The target is a TonB-dependent receptor-like beta-barrel domain-containing protein from Sorangium cellulosum, possibly just one domain of it.

Target sequence: MTLQPSVALGWRFAEWGSLYYRNAISFFNLKDLRWIGVIDVNAAVLGIHHRELTLELGPSLDVFAVPLCADTWCQREHGLAPALHLGATLSPAPESRLRGRGTVHAAYIPGIAWSGISISIAVEGVYRF

The site consists mostly of beta strands, with a few loop residues. A 63-residue minibinder pairs its long first strand with the target's last strand through backbone hydrogen bonds.

Starting binder: MELEKYYPPFELRILMFKKKDGNQDIYIFIITINADGSSQTTIVITIKIDDDGDVEIKIDISN

The two are predicted to dock like this:
Amino acid sequence: MTLQPSVALGWRFAEWGSLYYRNAISFFNLKDLRWIGVIDVNAAVLGIHHRELTLELGPSLDVFAVPLCADTWCQREHGLAPALHLGATLSPAPESRLRGRGTVHAAYIPGIAWSGISISIAVEGVYRF
Amino acid sequence: MELEKYYPPFELRILMFKKKDGNQDIYIFIITINADGSSQTTIVITIKIDDDGDVEIKIDISN
């Protein structure tokens, strides 16, 4: 069972550069299945290509819904969170469709009653069609 | 135009939230660890600091 589906659609506008949209949805379970948080990442990413390496950076607008509990009460904070997405993708061979990617993603989460930040680090496998 | 599909075998996420509640500041840290998309470990740390400087800490861990 996968909890983090993601897809990207892009356009290579130059030999050195690409621009693409990345969507990724993260779920996390805070207590049991009754308290599930979600962050939906929508990033506009500039890819900088050099040999087998692609560096990735761009802004994201995240849609979040996070339940927060203090003592005897809980509140679901929801809304839009501005974010920054950084990544690096490396191909093990020039012809390989399979690539490895590491990412760092940081978001400011303004809430109704709470304010917060989210930082995530991921290692991903990437298949290019 | 390129289409890419991502399979995240590992993700670490740290969320920190803050709220002022009357005479207290309340911080909640949520740390999630996903491996292969089939299991998730969640650590929730709640810290309460009142105006007098008294501190209360609670840690919950779930799988």
């Amino acid at each position: 069972m996968t909890l983090q589906p993601s897809v990207a659609l892009g356009w290579r506008f130059a030999e050195w550069g690409s621009l693409y949209y990345r969507n990724a949805i993260s779920f996390f379970n805070l207590k049991d299945l009754r308290w599930i948080g979600v962050i939906d990442v929508n990033a506009a990413v500039l890819g900088i290509h050099h040999r087998e390496l692609t560096l990735e950076l761009g802004p994201s607008l995240d849609v979040f819904a996070v339940p927060l509990c203090a003592d005897t009460w809980c509140q679901r904070e929801h809304g839009l969170a501005p974010a920054l997405h950084l990544g690096a993708t490396l191909s093990p061979a020039p012809e390989s469709r399979l690539r490895g990617r590491g990412t760092v993603h940081a978001a400011y989460i303004p809430g109704i009653a709470w304010s917060g930040i989210s930082i995530s680090i991921a290692v991903e496998g990437v298949y290019r069609f | 135009m390129e289409l890419e599909k991502y399979y995240p075998p590992f993700e670490l996420r740290i969320l920190m939230f803050k709220k002022k509640d009357g005479n207290q500041d309340i911080y909640i840290f949520i740390i999630t660890i996903n491996a292969d998309g089939s299991s998730q470990t969640t650590i929730v740390i709640t810290i309460k600091i009142d105006d007098d400087g008294d501190v209360e800490i609670k840690i919950d861990i779930s799988n």

All structures and outcomes here are computed predictions, and none comes from an experiment. Each round swaps binder residues in the reference, the best design so far, which at first is the starting binder.

Does a variant with arginine in place of Ile14 and glutamine in place of Leu15 outperform the reference?

Prediction: No, it underperforms badly. In the reference, Ile14 pairs with the backbone of target Ile119, and Leu15 rests against target Phe28 and Ser118. The variant has no reliable placement. Polar side chains may suit this stretch poorly, but neither swap can be blamed alone.

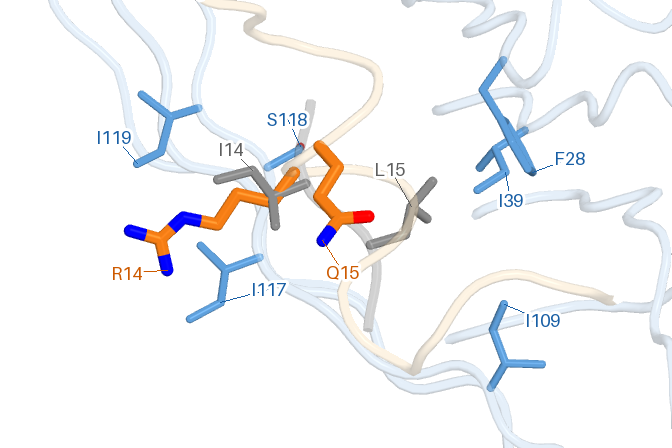
Arginine and glutamine in place of Ile14 and Leu15, old side chains gray and new orange, with target Phe28, Ser118 and Ile119 in blue. Dashes in these pictures mark polar contacts in a single prediction; the text follows the consensus of the predictions, so the two can differ.

Might histidine in place of Tyr6, with methionine in place of Leu15, make this a weaker binder?

Prediction: Not weaker; stronger, in fact, and both swaps carry forward. Tyr6 only grazes the target, whereas His6 hydrogen-bonds to target Arg101 and Glu124 and touches Val126. Met15 keeps leucine's partners. Histidine's compact polar ring plausibly suits its charged neighbours, though its contribution is not isolated.

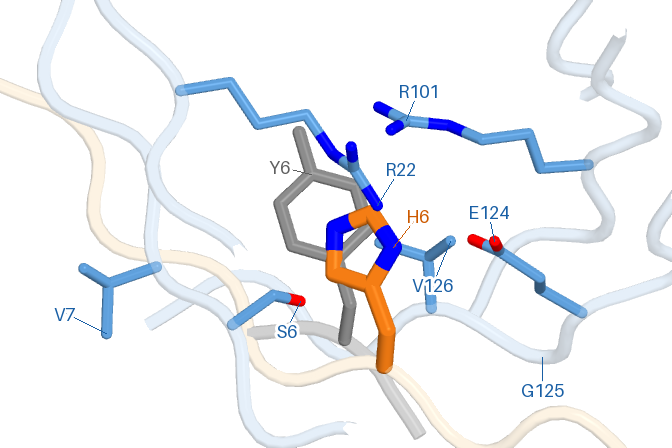
Histidine in place of Tyr6, with target Arg101, Glu124 and Val126.

Would valine in place of Phe17 and leucine in place of Ile30 raise or lower binding?

Prediction: Lower it, most likely by a lot. Phe17 lies against target Leu68, Ile109, Trp114 and Gly116, and Ile30 against target Phe28 and Leu30. The variant cannot be positioned with confidence. Valine may be too small for phenylalanine's hydrophobic patch, although either swap could contribute.

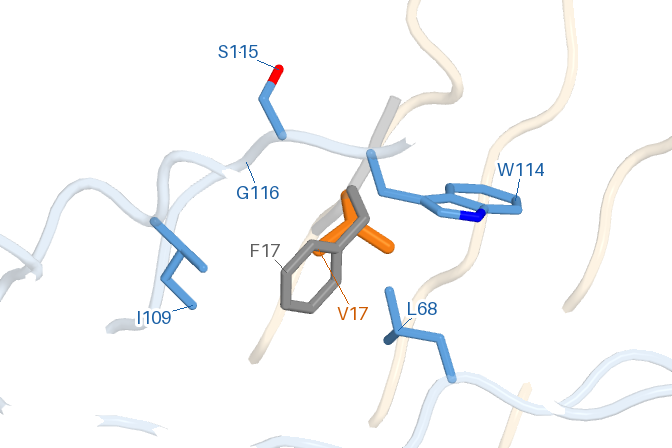
Valine in place of Phe17, with target Leu68, Ile109 and Trp114.

True or false: glutamate in place of Arg13 and phenylalanine in place of Met15 would cost some binding.

Prediction: True, binding drops. Arg13 touches target Ile39 and hydrogen-bonds to Ser118, while Glu13 only meets target Ser120. Phe15 adds contacts with target Ile39 and Ile109, which apparently fail to compensate.

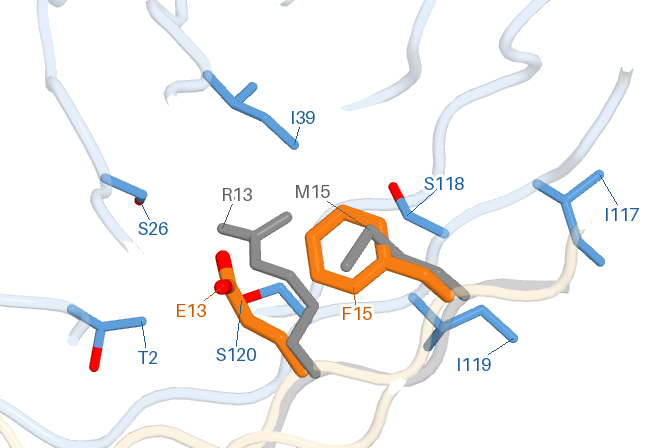
Glutamate and phenylalanine in place of Arg13 and Met15, with target Ile39, Ser118 and Ser120.

Is it correct that histidine in place of Arg13 outperforms the reference?

Prediction: Incorrect; it underperforms. His13 keeps the hydrogen bond to target Ser118 but trades target Ile39 for Ser120. This lone swap suggests that arginine's reach or charge matters beyond that bond.

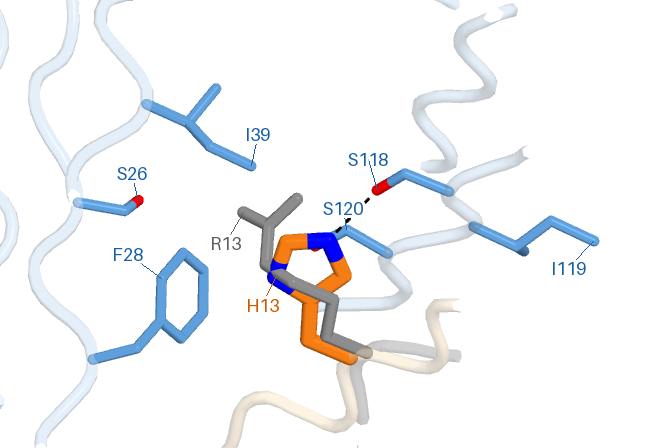
Histidine in place of Arg13, with target Ile39, Ser118 and Ser120.

Could you tell me whether valine in place of Lys18 and tyrosine in place of Gln24 weaken the binder?

Prediction: Yes, greatly. Position 18 keeps its backbone bond to target Ser115, but Tyr24, on the second strand, loses glutamine's contact with target Trp114. Binder Ile26 also leaves that tryptophan. Looser packing there may contribute, though the contacts hardly explain so large a fall.

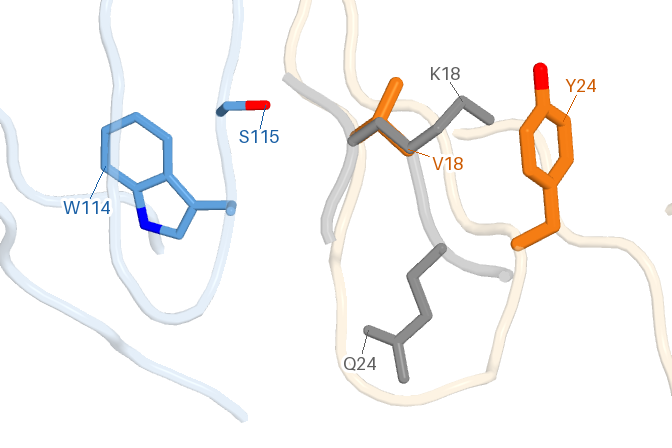
Valine and tyrosine in place of Lys18 and Gln24, with target Trp114 and Ser115.

Should histidine in place of Arg13, joined by aspartate in place of Glu56, raise or lower binding?

Prediction: Lower it, most likely. His13 again gives up target Ile39, and Asp56, on the fourth strand, loses a faint touch on target Ala70 and Asp71. Given its earlier showing, histidine could account for the decline.

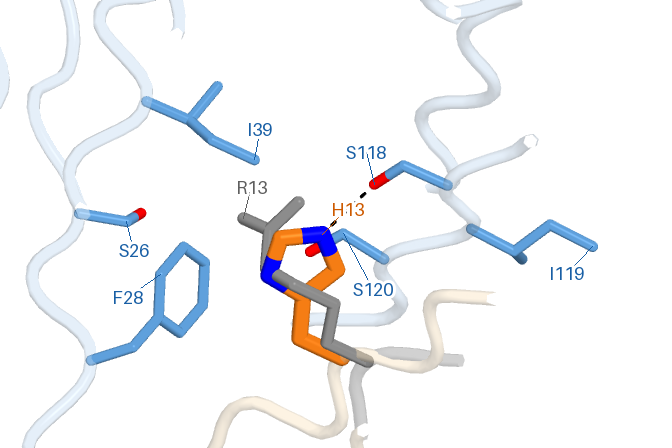
Histidine in place of Arg13, with target Ser26, Ile39 and Ser118.

True or false: leucine in place of Phe17 would sacrifice some binding.

Prediction: True, some is lost. Leu17 still reaches target Leu68, Ile109 and Trp114, and exchanges Gly116 for Ser115. Hydrophobicity alone seems insufficient, and a broad aromatic ring probably fills this patch better.

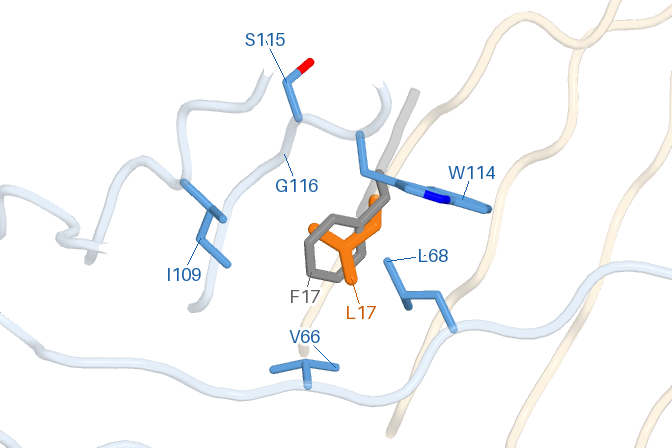
Leucine in place of Phe17, with target Leu68, Ile109 and Trp114.

Is it fair to say that leucine in place of Glu4, with glutamine in place of Glu11, beats the reference?

Prediction: No, performance is on par, so the reference stays. Leu4 forfeits salt bridges to target Arg101 and Arg128 but gains a backbone bond to Ala8 and packing against Ala8 and Tyr20. Position 11 moves its hydrogen bond from target Ser120 to Gln4. Gains and losses may cancel.

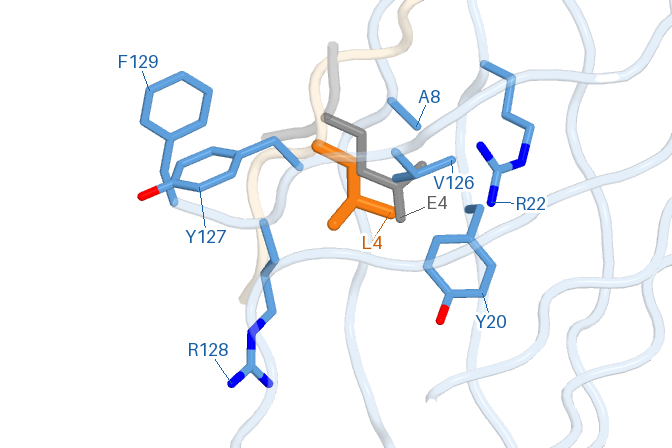
Leucine in place of Glu4, with target Ala8, Tyr20 and Arg128.

Might leucine in place of Pro9 make the binder weaker?

Prediction: Stronger, in fact, and the swap is kept. Both residues lie against target Val123 and Glu124, but leucine adds a backbone hydrogen bond to Val123. Proline lacks an amide hydrogen, so replacing it likely improves strand pairing. Binder Glu2, Glu4 and His6 also gain backbone bonds to target Gly10, Ala8 and Ser6, though these appear in a losing variant too.

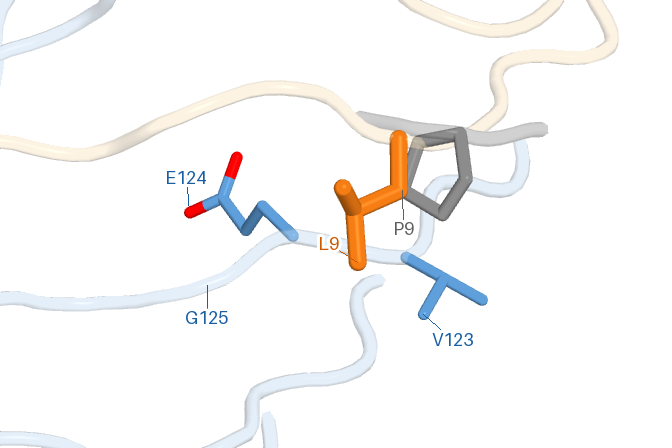
Leucine in place of Pro9, with target Val123 and Glu124.

Relative to this new reference, would tyrosine in place of Glu4 raise or lower binding?

Prediction: Raise it, most likely, so tyrosine joins the reference. The salt bridge to target Arg128 goes, but Tyr4 still leans on target Val126 and Arg128 and adds packing against Ala8 and Tyr20. Leucine reaches the same partners without a gain in its paired round, so the larger ring may cover them better.

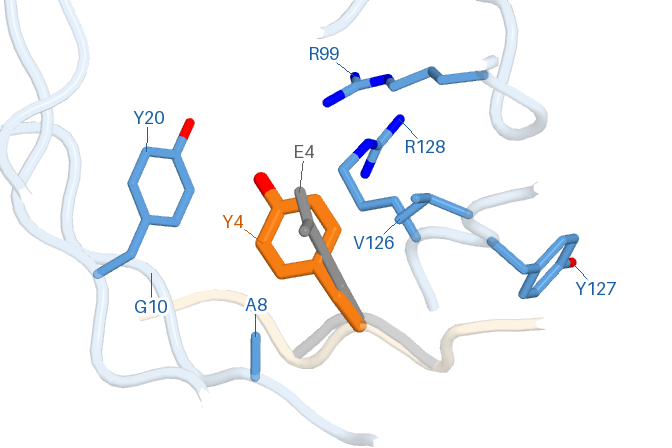
Tyrosine in place of Glu4, with target Ala8, Tyr20, Val126 and Arg128.

True or false: glutamates in place of Tyr7 and Pro8 would cost binding.

Prediction: False; binding is about the same, and neither is adopted. Position 7 keeps its backbone bond to target Gly125 while losing its packing there. Glu8 adds a hydrogen bond to target Gln4, which proline already touches. Removing this proline brings no new backbone pairing.

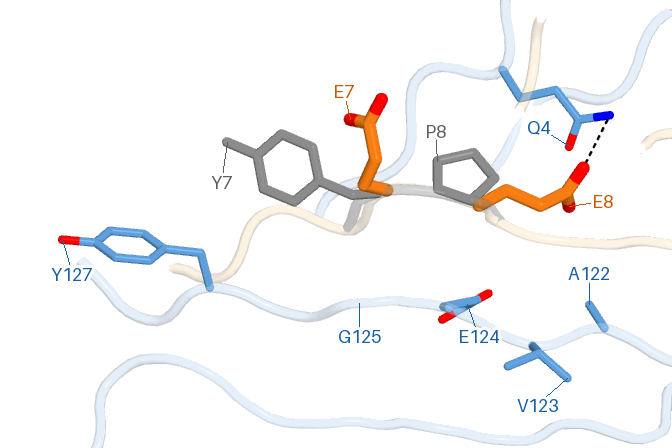
Glutamates in place of Tyr7 and Pro8, with target Gln4 and Gly125.

Does isoleucine in place of Lys5 outperform the reference?

Prediction: No, the two are on par, and lysine stays. Either residue pairs with the backbone of target Tyr127 and touches Phe129, suggesting that charge matters little here.

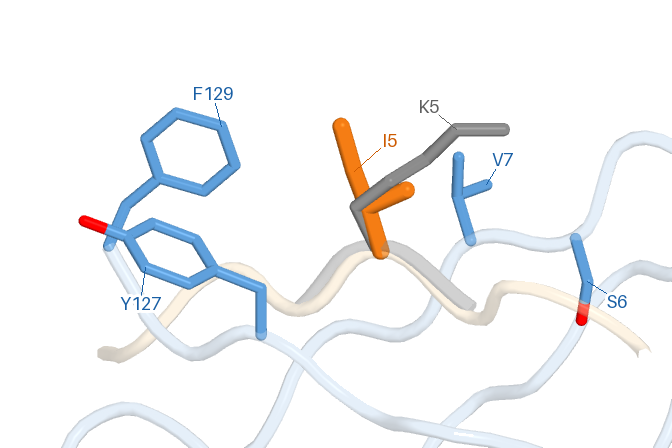
Isoleucine in place of Lys5, with target Tyr127 and Phe129.

Can you say whether tyrosine in place of Phe10 makes a weaker binder?

Prediction: Not weaker, just equivalent, so phenylalanine remains. The backbone bond to target Val123 persists, and the added hydroxyl finds no partner on the target.

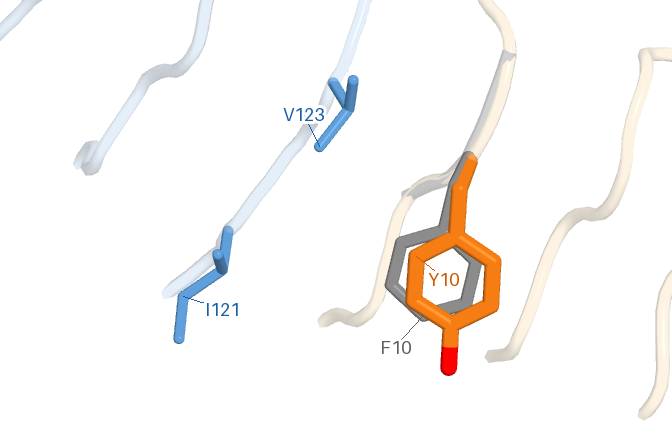
Tyrosine in place of Phe10, with target Ile121 and Val123.

Would proline in place of Met1 and glycine in place of Lys19 move binding up or down?

Prediction: Up, most likely, and both carry forward. At the binder's tip, position 1 shifts from target Leu9 to Trp11. Gly19 largely withdraws from target Ala113 and Trp114, while binder Lys20 gains packing against target Ile112 and a hydrogen bond to its backbone. Proline may favor the aromatic ring, and glycine may let the adjoining loop settle, but their effects cannot be separated.

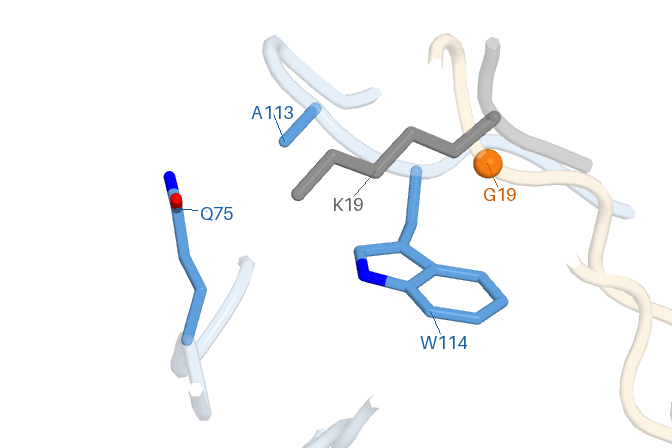
Glycine in place of Lys19, with target Ala113 and Trp114.

True or false: glutamate in place of Tyr4 and histidine in place of Tyr7 would give up some binding.

Prediction: True, binding falls. Glu4 regains the salt bridge to target Arg128 but loses packing against Ala8 and Tyr20, while His7 keeps the backbone bond to target Gly125. This fits a preference for tyrosine at position 4, though histidine may share the blame.

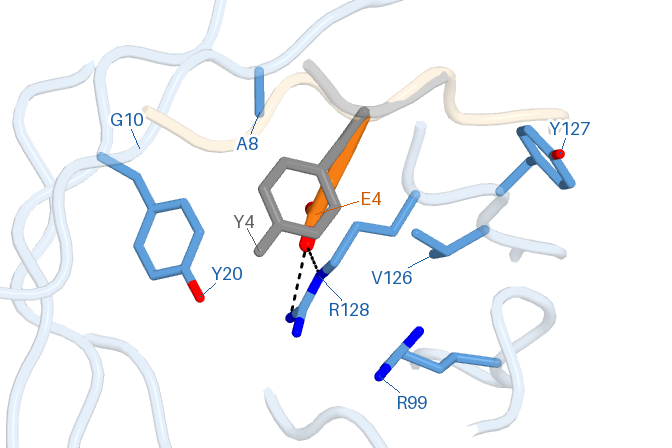
Glutamate in place of Tyr4, with target Ala8, Tyr20 and Arg128.

Is it correct that methionine in place of binder Leu3, with aspartate in place of Lys58, beats the reference?

Prediction: Incorrect; they are about level, and neither swap is kept. Met3 preserves the contacts with target Leu9 and Phe129. On the fourth strand, position 58 switches its salt bridge from target Asp32 to Lys31, plausibly an even trade.

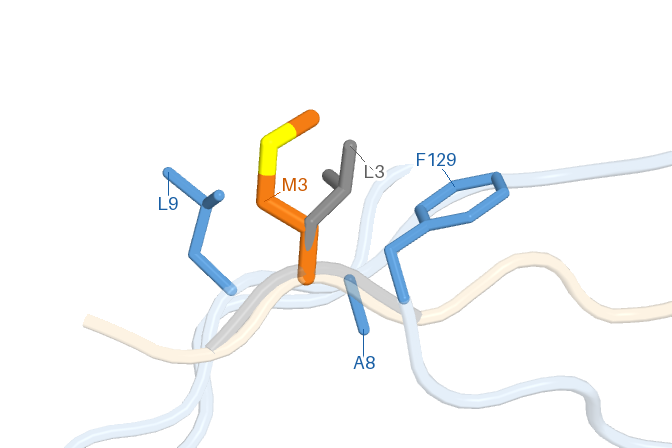
Methionine in place of binder Leu3, with target Leu9 and Phe129.

Might tryptophan in place of His6 and valine in place of Thr42 weaken the binder?

Prediction: Yes, it is weaker. Trp6 spreads over more of the target, including Ala8 and Arg22, but loses the hydrogen bond to target Glu124. On the third strand, Val42 lacks threonine's hydroxyl and drops its bond to the backbone of target Met1. Either polar loss could outweigh the extra packing.

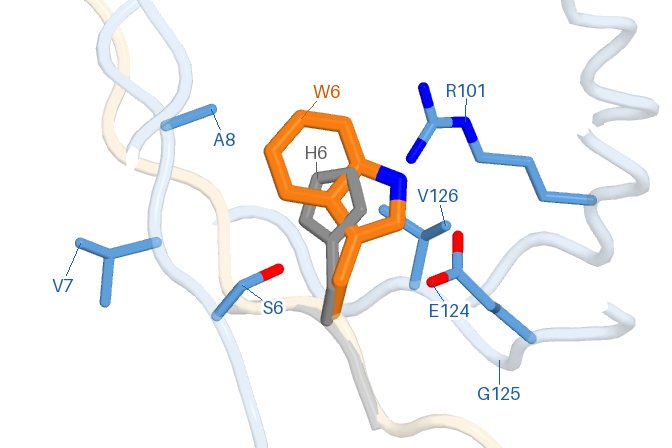
Tryptophan in place of His6, with target Arg101, Glu124 and Val126.

The best design overall carries Pro1, Tyr4, His6, Leu9, Met15 and Gly19. It is predicted to bind far better than the start, with a confidently modelled interface.

Final binder: PELYKHYPLFELRIMMFKGKDGNQDIYIFIITINADGSSQTTIVITIKIDDDGDVEIKIDISN

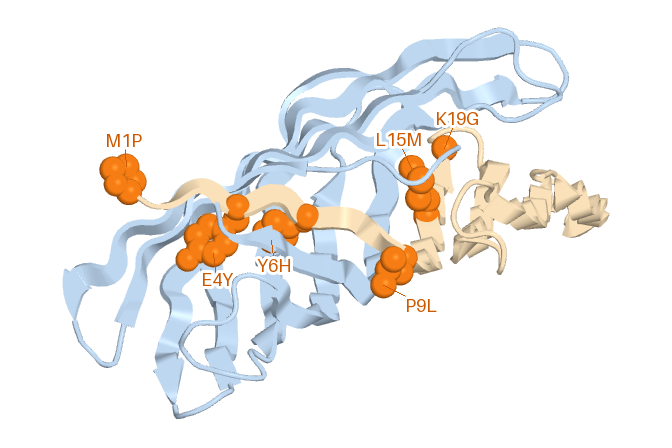
The final complex, with the target pale blue, the binder pale orange and side chains that differ from the start as orange spheres.

What does this target want from a binder? The predictions favor a long first strand whose backbone pairs with target Ser115 through Phe129 and also with target Ser6, Ala8 and Gly10. Along it, they favor tyrosine at binder position 4 for packing, leucine over proline at 9 for pairing, long, positive arginine at 13, and aromatic phenylalanine at 17 for the patch around target Trp114. Hydrogen-bonding histidine at 6 and hydrophobic methionine at 15 help as a pair, as do proline at 1 and glycine at 19. Positions 5 and 10 tolerate the swaps tried.

The predictions discourage shortening residue 13 or shrinking residue 17. They also disfavor making 14 and 15 polar together, combining valine at 18 with tyrosine at 24, and trading the hydrogen bonds at 6 and 42 for more hydrophobic side chains.